The starting design is a nanobody (VHH) set against an ArsR family transcriptional regulator from Bacillus. Its CDR3 provides much of the interface, helped by CDR1, CDR2 and the framework.

Target sequence: MSDEQLTDLFKALSNTTRLRIVQLLKDPEKNFPPQFPNQRGEDFPGGVCAGDIQNKIGLVQSTTSRNLSLLQRCGLLENKSVGKWSYYRRNEKVIKQLDCFIRKIL

Starting design: QLQLVESGGGLVQPGGSLRLSCEASGSGVRLIDGAWYRQAPGKQRELVAWISERGDTGYADSVKGRFTISRDNAKNTVYLQMNSLRPEDTAIYYCAAAVESDGFPSNHWGKGTPVTVSS

Modelled complex:
Amino acid sequence: MSDEQLTDLFKALSNTTRLRIVQLLKDPEKNFPPQFPNQRGEDFPGGVCAGDIQNKIGLVQSTTSRNLSLLQRCGLLENKSVGKWSYYRRNEKVIKQLDCFIRKIL
Amino acid sequence: QLQLVESGGGLVQPGGSLRLSCEASGSGVRLIDGAWYRQAPGKQRELVAWISERGDTGYADSVKGRFTISRDNAKNTVYLQMNSLRPEDTAIYYCAAAVESDGFPSNHWGKGTPVTVSS
Repeated sequence: MSDEQLTDLFKALSNTTRLRIVQLLKDPEKNFPPQFPNQRGEDFPGGVCAGDIQNKIGLVQSTTSRNLSLLQRCGLLENKSVGKWSYYRRNEKVIKQLDCFIRKIL
Repeated sequence: QLQLVESGGGLVQPGGSLRLSCEASGSGVRLIDGAWYRQAPGKQRELVAWISERGDTGYADSVKGRFTISRDNAKNTVYLQMNSLRPEDTAIYYCAAAVESDGFPSNHWGKGTPVTVSS
């Protein structure tokens, strides 16, 4: 993981809203309503639609969209779009890499 | 404010029928997809049936041929016709709906309506 990528991850997490989004997505079945299976498909487990994330965090659409896009671009979240639906889930590979960096390098 | 209101549950003998209704109410709300879930005591919630915006449907294997999901878009309502009911159909039935308003589409739950199938 490059220094640039790590810096982007820390910048993304240094905001209470984005940190909360990542934490809520750790247990989507606890924190969000069920996601309709015909929209997400079985190949994106743990995905939560943008509308449900917006309702949970209580911010307007443009702010929610900006925060989700930033988390996706830095690699903390993965995205799948199906029609009007945008689904997000944690990128556990990237989060594991960040955990290893913190424990071994910092 | 969106609300999902379920009705039509109750006590019925084996072999009987019930019709569940779920109305999505709120200003400017449009029903996209509907579904019925159920949860029996001590079990995890399971999907029973779903209906898409275009009217495509799906069913759990345990209810195929006995249950029919339908919708009335003018009323923003989803129905579940339950025929040939068995004791194992006993559960709390939850409506779930995907709705569109003035933002992202989102998912909502009803409060649940109990169904008991007992002789």

Numbering is sequential along each chain, rather than by an antibody scheme. Binder Tyr37, Leu47, Trp50 and Trp109 line the target loop from Pro33 to Asn38. CDR3 lies against target Phe36, Trp85 and the helix bearing Gly51 and Asp52, while binder Glu100 forms a salt bridge with target Lys84.

All structures and outcomes are computed rather than measured, with each effect resting on a structure prediction model's interface score. Each step modifies the best design so far, the incumbent.

## Step 1: N107K

Problem: Binder Asn107 hydrogen-bonds to target Gln35 and Asp52 and touches Pro33, Phe36 and Trp85. Would a positive lysine suit the nearby aspartate?

Solution: The substitution ranks worse. The binder can no longer be placed confidently, perhaps because lysine cannot both donate and accept hydrogen bonds as the amide does.

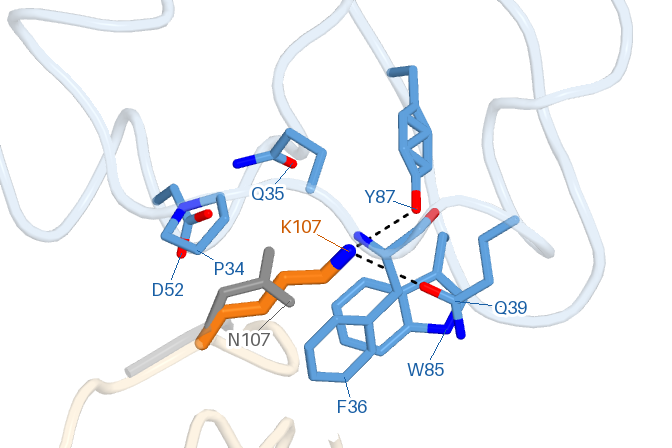
N107K near target Gln35 and Asp52, with the old side chain gray, the new one orange and target residues blue. Dashes in these pictures mark polar contacts in a single prediction; the text follows the consensus of the predictions, so the two can differ.

## Step 2: A98G

Problem: Binder Ala98 rests against target Phe36 and Trp85. What happens without its methyl group?

Solution: A98G is favored by the calculation and joins the incumbent. Glycine only grazes those rings and target Arg40. Binder Asp33 trades its Phe36 contact for a salt bridge with Arg40, binder Glu53 pairs with target Lys84, and binder Trp50 meets target Gln39. The extra room may let the interface resettle.

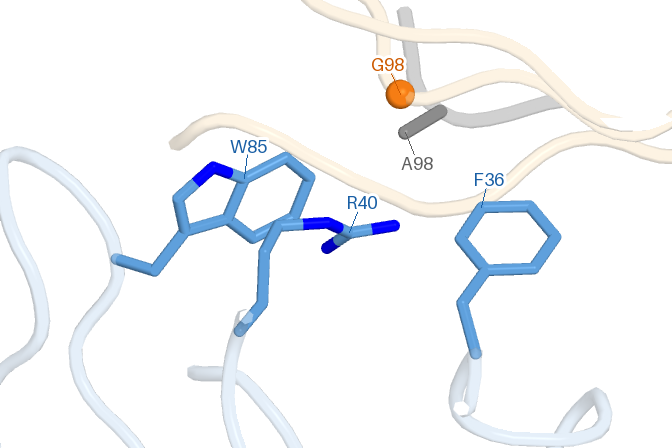
A98G beside target Phe36, Arg40 and Trp85.

## Step 3: S106D

Problem: Binder Ser106 sits against target Gly51. How does aspartate fare there?

Solution: It ranks far worse. No reliable arrangement emerges, plausibly because a negative charge lands close to target Asp52.

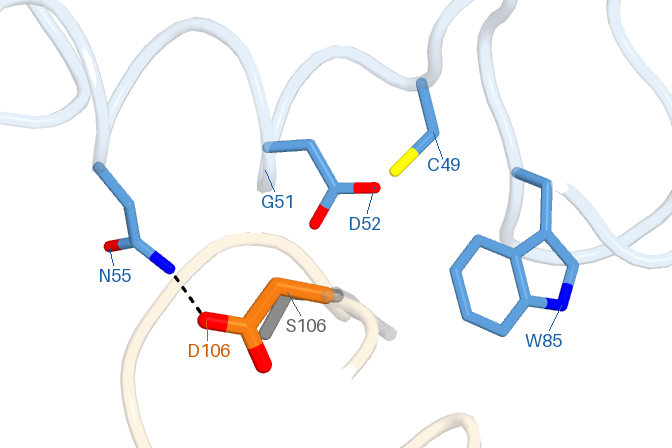
S106D near target Gly51, Asp52 and Asn55.

## Step 4: N107V

Problem: Binder Asn107 now hydrogen-bonds to target Gln35, Arg40 and Asp52. Can the similarly sized valine stand in?

Solution: Valine is strongly disfavored by the calculation. The complex becomes uncertain, probably because a nonpolar side chain cannot serve these polar partners.

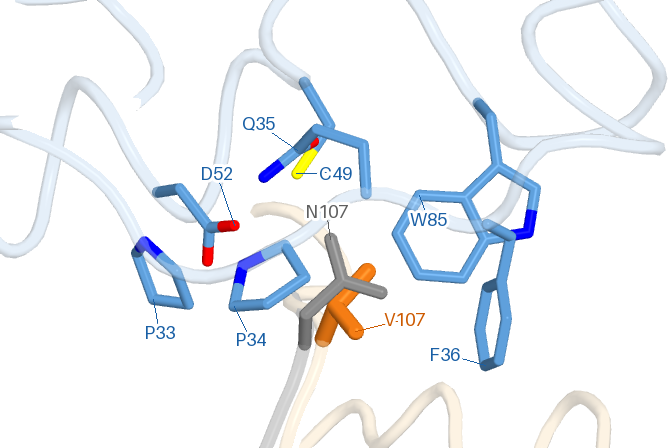
N107V among target Gln35, Phe36 and Asp52.

## Step 5: A96S

Problem: Binder Ala96 touches target Phe36. What does adding a hydroxyl do?

Solution: The variant underperforms in silico. The binder sits differently, and serine finds no lasting partner. A nonpolar methyl may be the better neighbor for the ring.

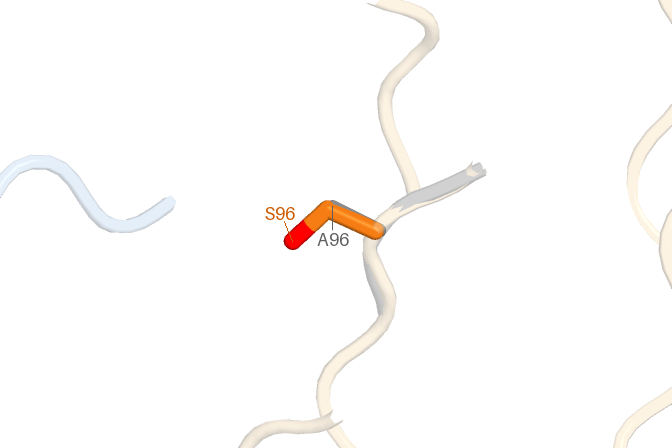
A96S, with the old binder overlaid on the new placement and no target residue close enough to draw.

## Step 6: G98D

Problem: Binder Gly98 lightly brushes target Phe36, Arg40 and Trp85. Could aspartate pair with the arginine?

Solution: It is computed to be highly unfavorable. The binder has no dependable placement, and burying a charge between aromatic rings may be the cost.

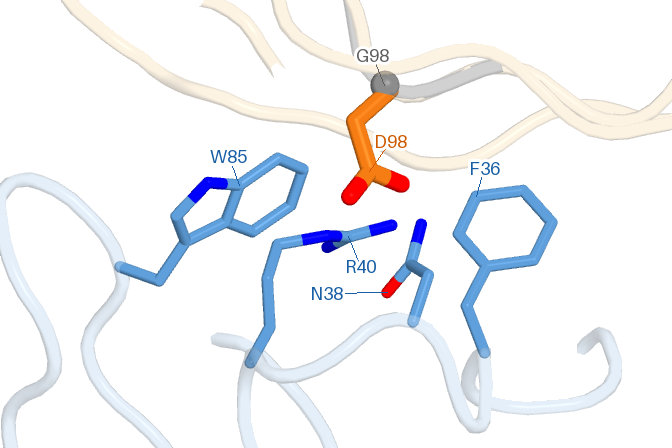
G98D overlaid on the earlier complex, near target Phe36, Arg40 and Trp85.

## Step 7: A97I, G98Y and P105M

Problem: Binder Ala97 and Gly98 skim target Phe36, while binder Pro105 leans on target Lys84 and Trp85. What do larger side chains at all three positions bring?

Solution: The combination is far inferior by the score. Its binding geometry is unresolved. Crowding is plausible, but no single substitution can be blamed.

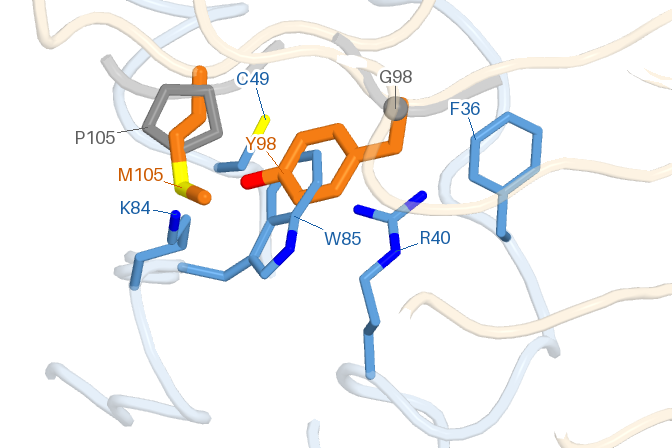
P105M and G98Y overlaid on the earlier complex, near target Phe36, Lys84 and Trp85.

## Step 8: N107S

Problem: Can serine, small but polar, take over binder Asn107's bonds to target Gln35, Arg40 and Asp52?

Solution: It ranks far worse. The model cannot settle on a complex, suggesting that polarity without the amide's reach is insufficient.

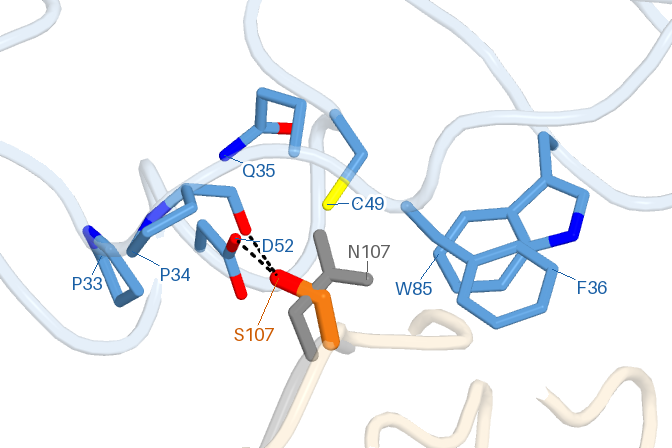
N107S near target Gln35, Phe36 and Asp52.

## Step 9: G98R

Problem: Binder Gly98 lies at the edge of target Phe36, Arg40 and Trp85. Might arginine stack against the rings?

Solution: The calculation strongly disfavors it. With no trustworthy placement the cause is uncertain, though bulk and repulsion from Arg40 are both candidates.

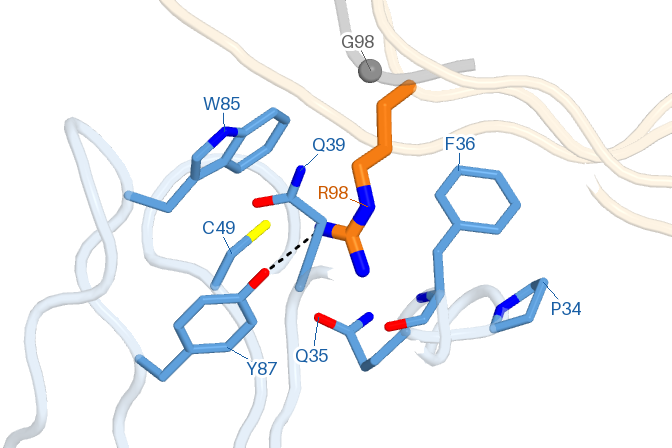
G98R beside target Phe36, Gln39 and Trp85.

## Step 10: D33W, W50L and G98L

Problem: Binder Asp33 pairs with target Arg40, binder Trp50 touches target Gln39, and binder Gly98 grazes target Phe36 and Trp85. How does a hydrophobic remodeling perform?

Solution: It underperforms in silico. Trp33 and Leu98 both reach Phe36, and Leu98 also meets Trp85, but Leu50 has no consistent contact and binder Glu53 loses its salt bridge. The losses may outweigh the gains, although the individual effects cannot be separated.

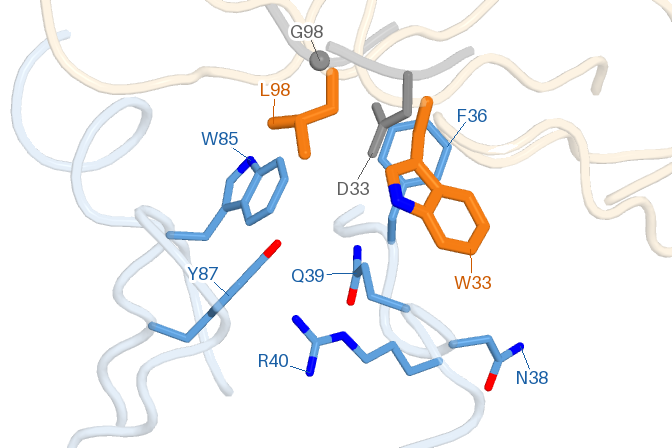
D33W and G98L near target Phe36, Arg40 and Trp85.

## Step 11: P105Y

Problem: Binder Pro105 rests on target Lys84 and Trp85. Would an aromatic ring suit that surface?

Solution: Tyrosine ranks far worse. The binder's position becomes uncertain, perhaps because CDR3 relies on proline's compact shape and restricted backbone.

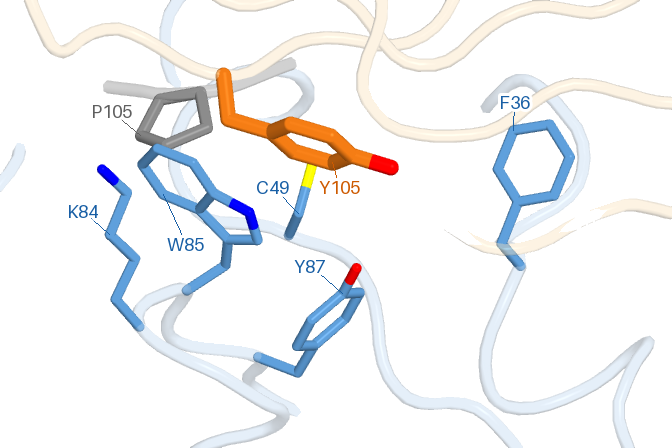
P105Y beside target Lys84 and Trp85.

## Step 12: N107M

Problem: Besides hydrogen bonding, binder Asn107 presses against target Phe36 and Asp52. Can flexible methionine use that space?

Solution: It is computed to be unfavorable. The drop is smaller than with valine or serine, but the complex is again poorly defined, consistent with a need for the amide.

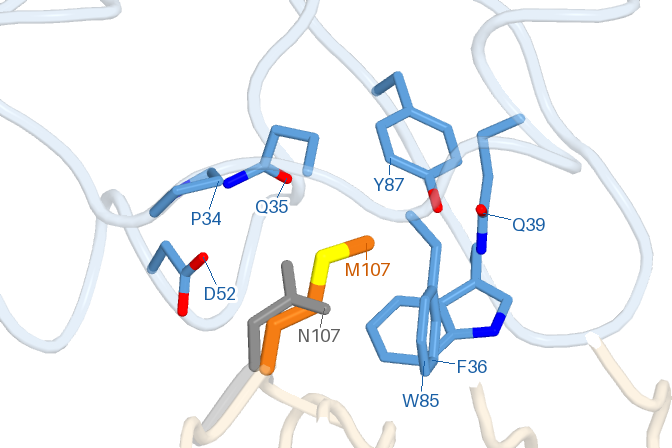
N107M near target Gln35, Phe36 and Asp52.

## Step 13: P105M

Problem: What if methionine alone replaces binder Pro105 against target Lys84 and Trp85?

Solution: The variant is inferior by the score. Methionine keeps both contacts and adds a backbone hydrogen bond to target Gly51, but other contacts shift, and binder Asn107 loses its bond to target Arg40. Proline's rigidity may matter more than the added bond.

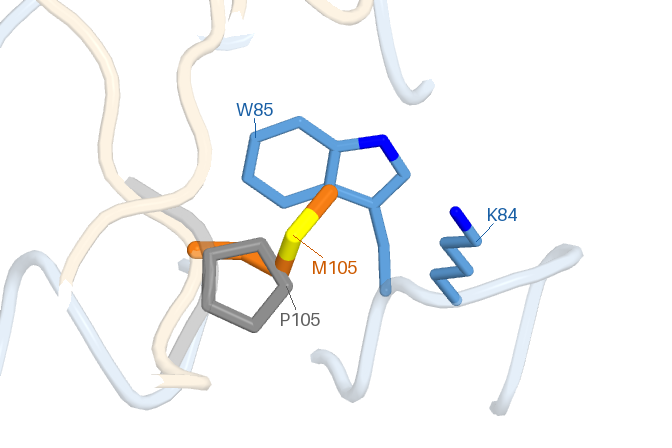
P105M against target Lys84 and Trp85.

## Step 14: D102R

Problem: Binder Asp102 makes only glancing contact with target Gln61. Does reversing its charge matter?

Solution: D102R outperforms the incumbent in silico and is carried forward with A98G. Arginine has no persistent target partner, so the contacts do not explain the gain.

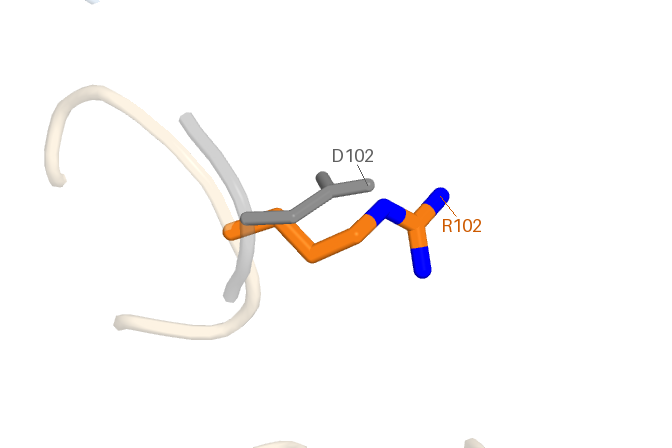
D102R, with no target residue close enough to draw.

## Step 15: E53D

Problem: Binder Glu53 forms a salt bridge with target Lys84. What does shortening it do?

Solution: The variant ranks about the same, and Glu53 stays. Aspartate keeps the bridge, so either length appears adequate.

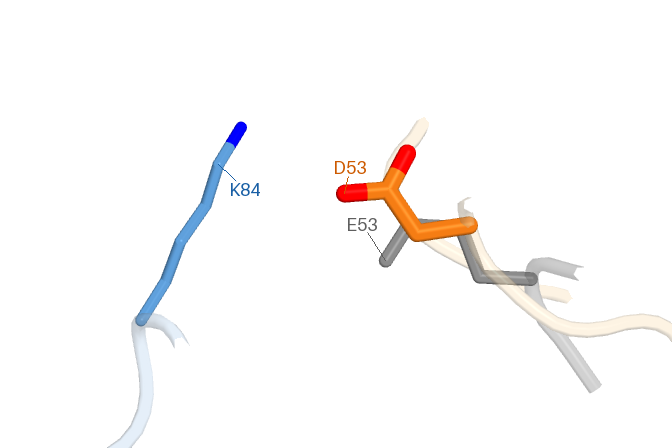
E53D beside target Lys84.

## Step 16: G34F, I51G and S106T

Problem: Binder Gly34 and Ile51 make no regular target contact, while binder Ser106 touches target Gly51. How do these substitutions fare together?

Solution: They are disfavored by the calculation. Thr106 keeps the contact, Phe34 just reaches target Phe36, and binder position 51 remains uninvolved. The interface offers little explanation, and the cost may lie within the nanobody's own fold.

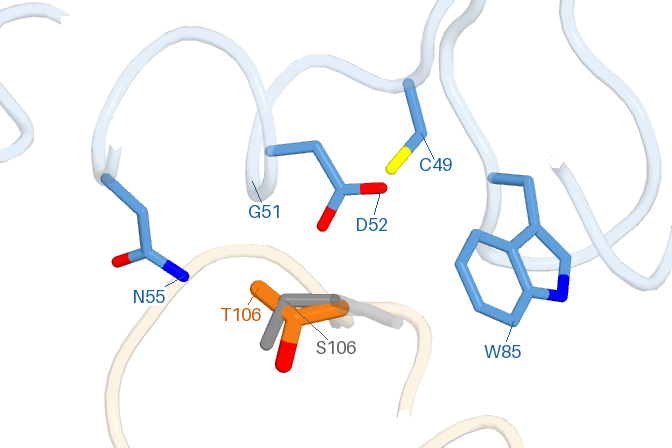
S106T near target Gly51, Asp52 and Asn55.

## Step 17: G55D, S101I and F104I

Problem: Binder Gly55 and Ser101 lack stable target contacts, whereas binder Phe104 spreads over target Ala50, Gly51, Gln54, Gln61, Thr64 and Ser65. What follows from replacing all three?

Solution: The trio ranks better and enters the incumbent. Ile104 retains only Gln61, Asp55 and Ile101 find no regular partners, and binder Glu53 loses its salt bridge. These contacts do not account for the gain, and no one substitution can take credit.

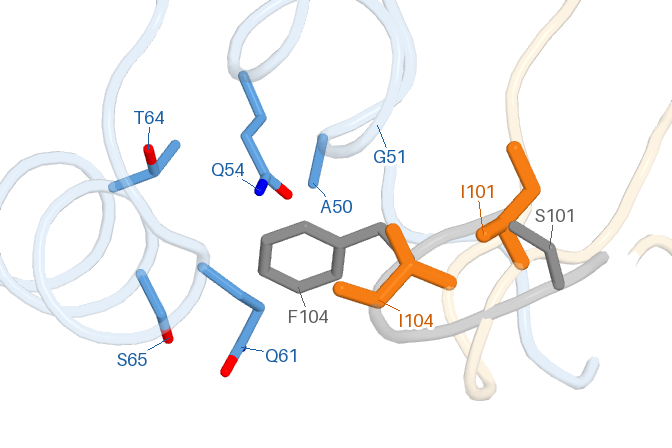
F104I and S101I, with target Gly51, Gln54, Gln61 and Thr64.

## Step 18: D33W

Problem: Binder Asp33 forms a salt bridge with target Arg40. Is that worth trading for tryptophan, this time on its own?

Solution: The trade is computed to be favorable and is kept. Trp33 lies against target Phe36, Pro37 and Trp85, and binder Trp109 gains target Pro33. Broad nonpolar packing probably outweighs the losses, which include the bridge and binder Asn107's bond to Arg40. The same substitution appears in step 10, so a losing group can contain a change that helps in another setting.

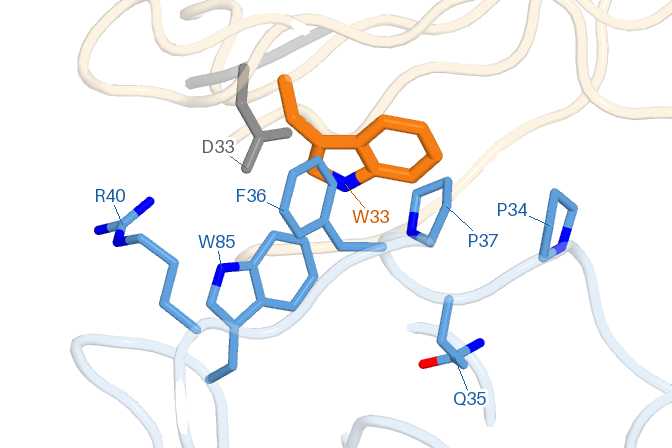
D33W among target Phe36, Pro37, Arg40 and Trp85.

## The final design

The best design carries D33W, G55D, A98G, S101I, D102R and F104I. It ranks far better than the start, and its predicted interface is confident.

Final sequence: QLQLVESGGGLVQPGGSLRLSCEASGSGVRLIWGAWYRQAPGKQRELVAWISERDDTGYADSVKGRFTISRDNAKNTVYLQMNSLRPEDTAIYYCAAGVEIRGIPSNHWGKGTPVTVSS

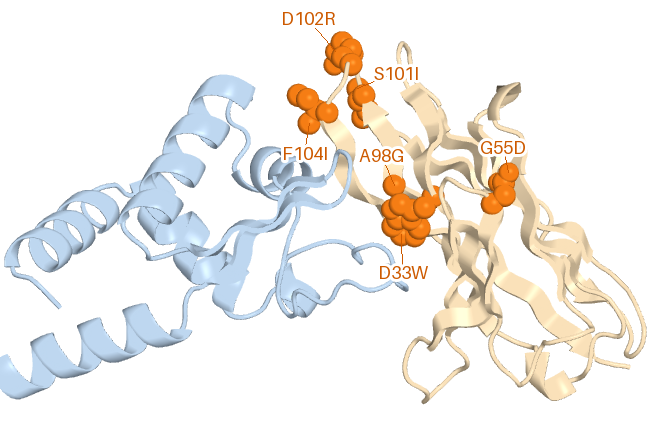
The final complex, with the target pale blue, the binder pale orange and side chains that differ from the start as orange spheres.

## What this target wants

The predictions favor nonpolar cover over target Phe36, Trp85 and the neighboring prolines. Tryptophan at binder position 33 supplies it, alongside Tyr37, Leu47, Trp50 and Trp109. In CDR3 they favor glycine at 98, alanine over serine at 96, and proline at 105 against target Lys84 and Trp85.

The clearest polar preference is binder Asn107, whose bonds to target Gln35 and Asp52 persist from start to finish. Small, neutral Ser106 suits target Gly51, and binder Glu100 keeps its bridge to Lys84, though it is never varied. Arg102 and the group of Asp55, Ile101 and Ile104 are favored without a clear structural reason.

The calculations argue against charge or bulk at binder position 98, aspartate at 106, larger residues at 105, and every tested replacement of Asn107.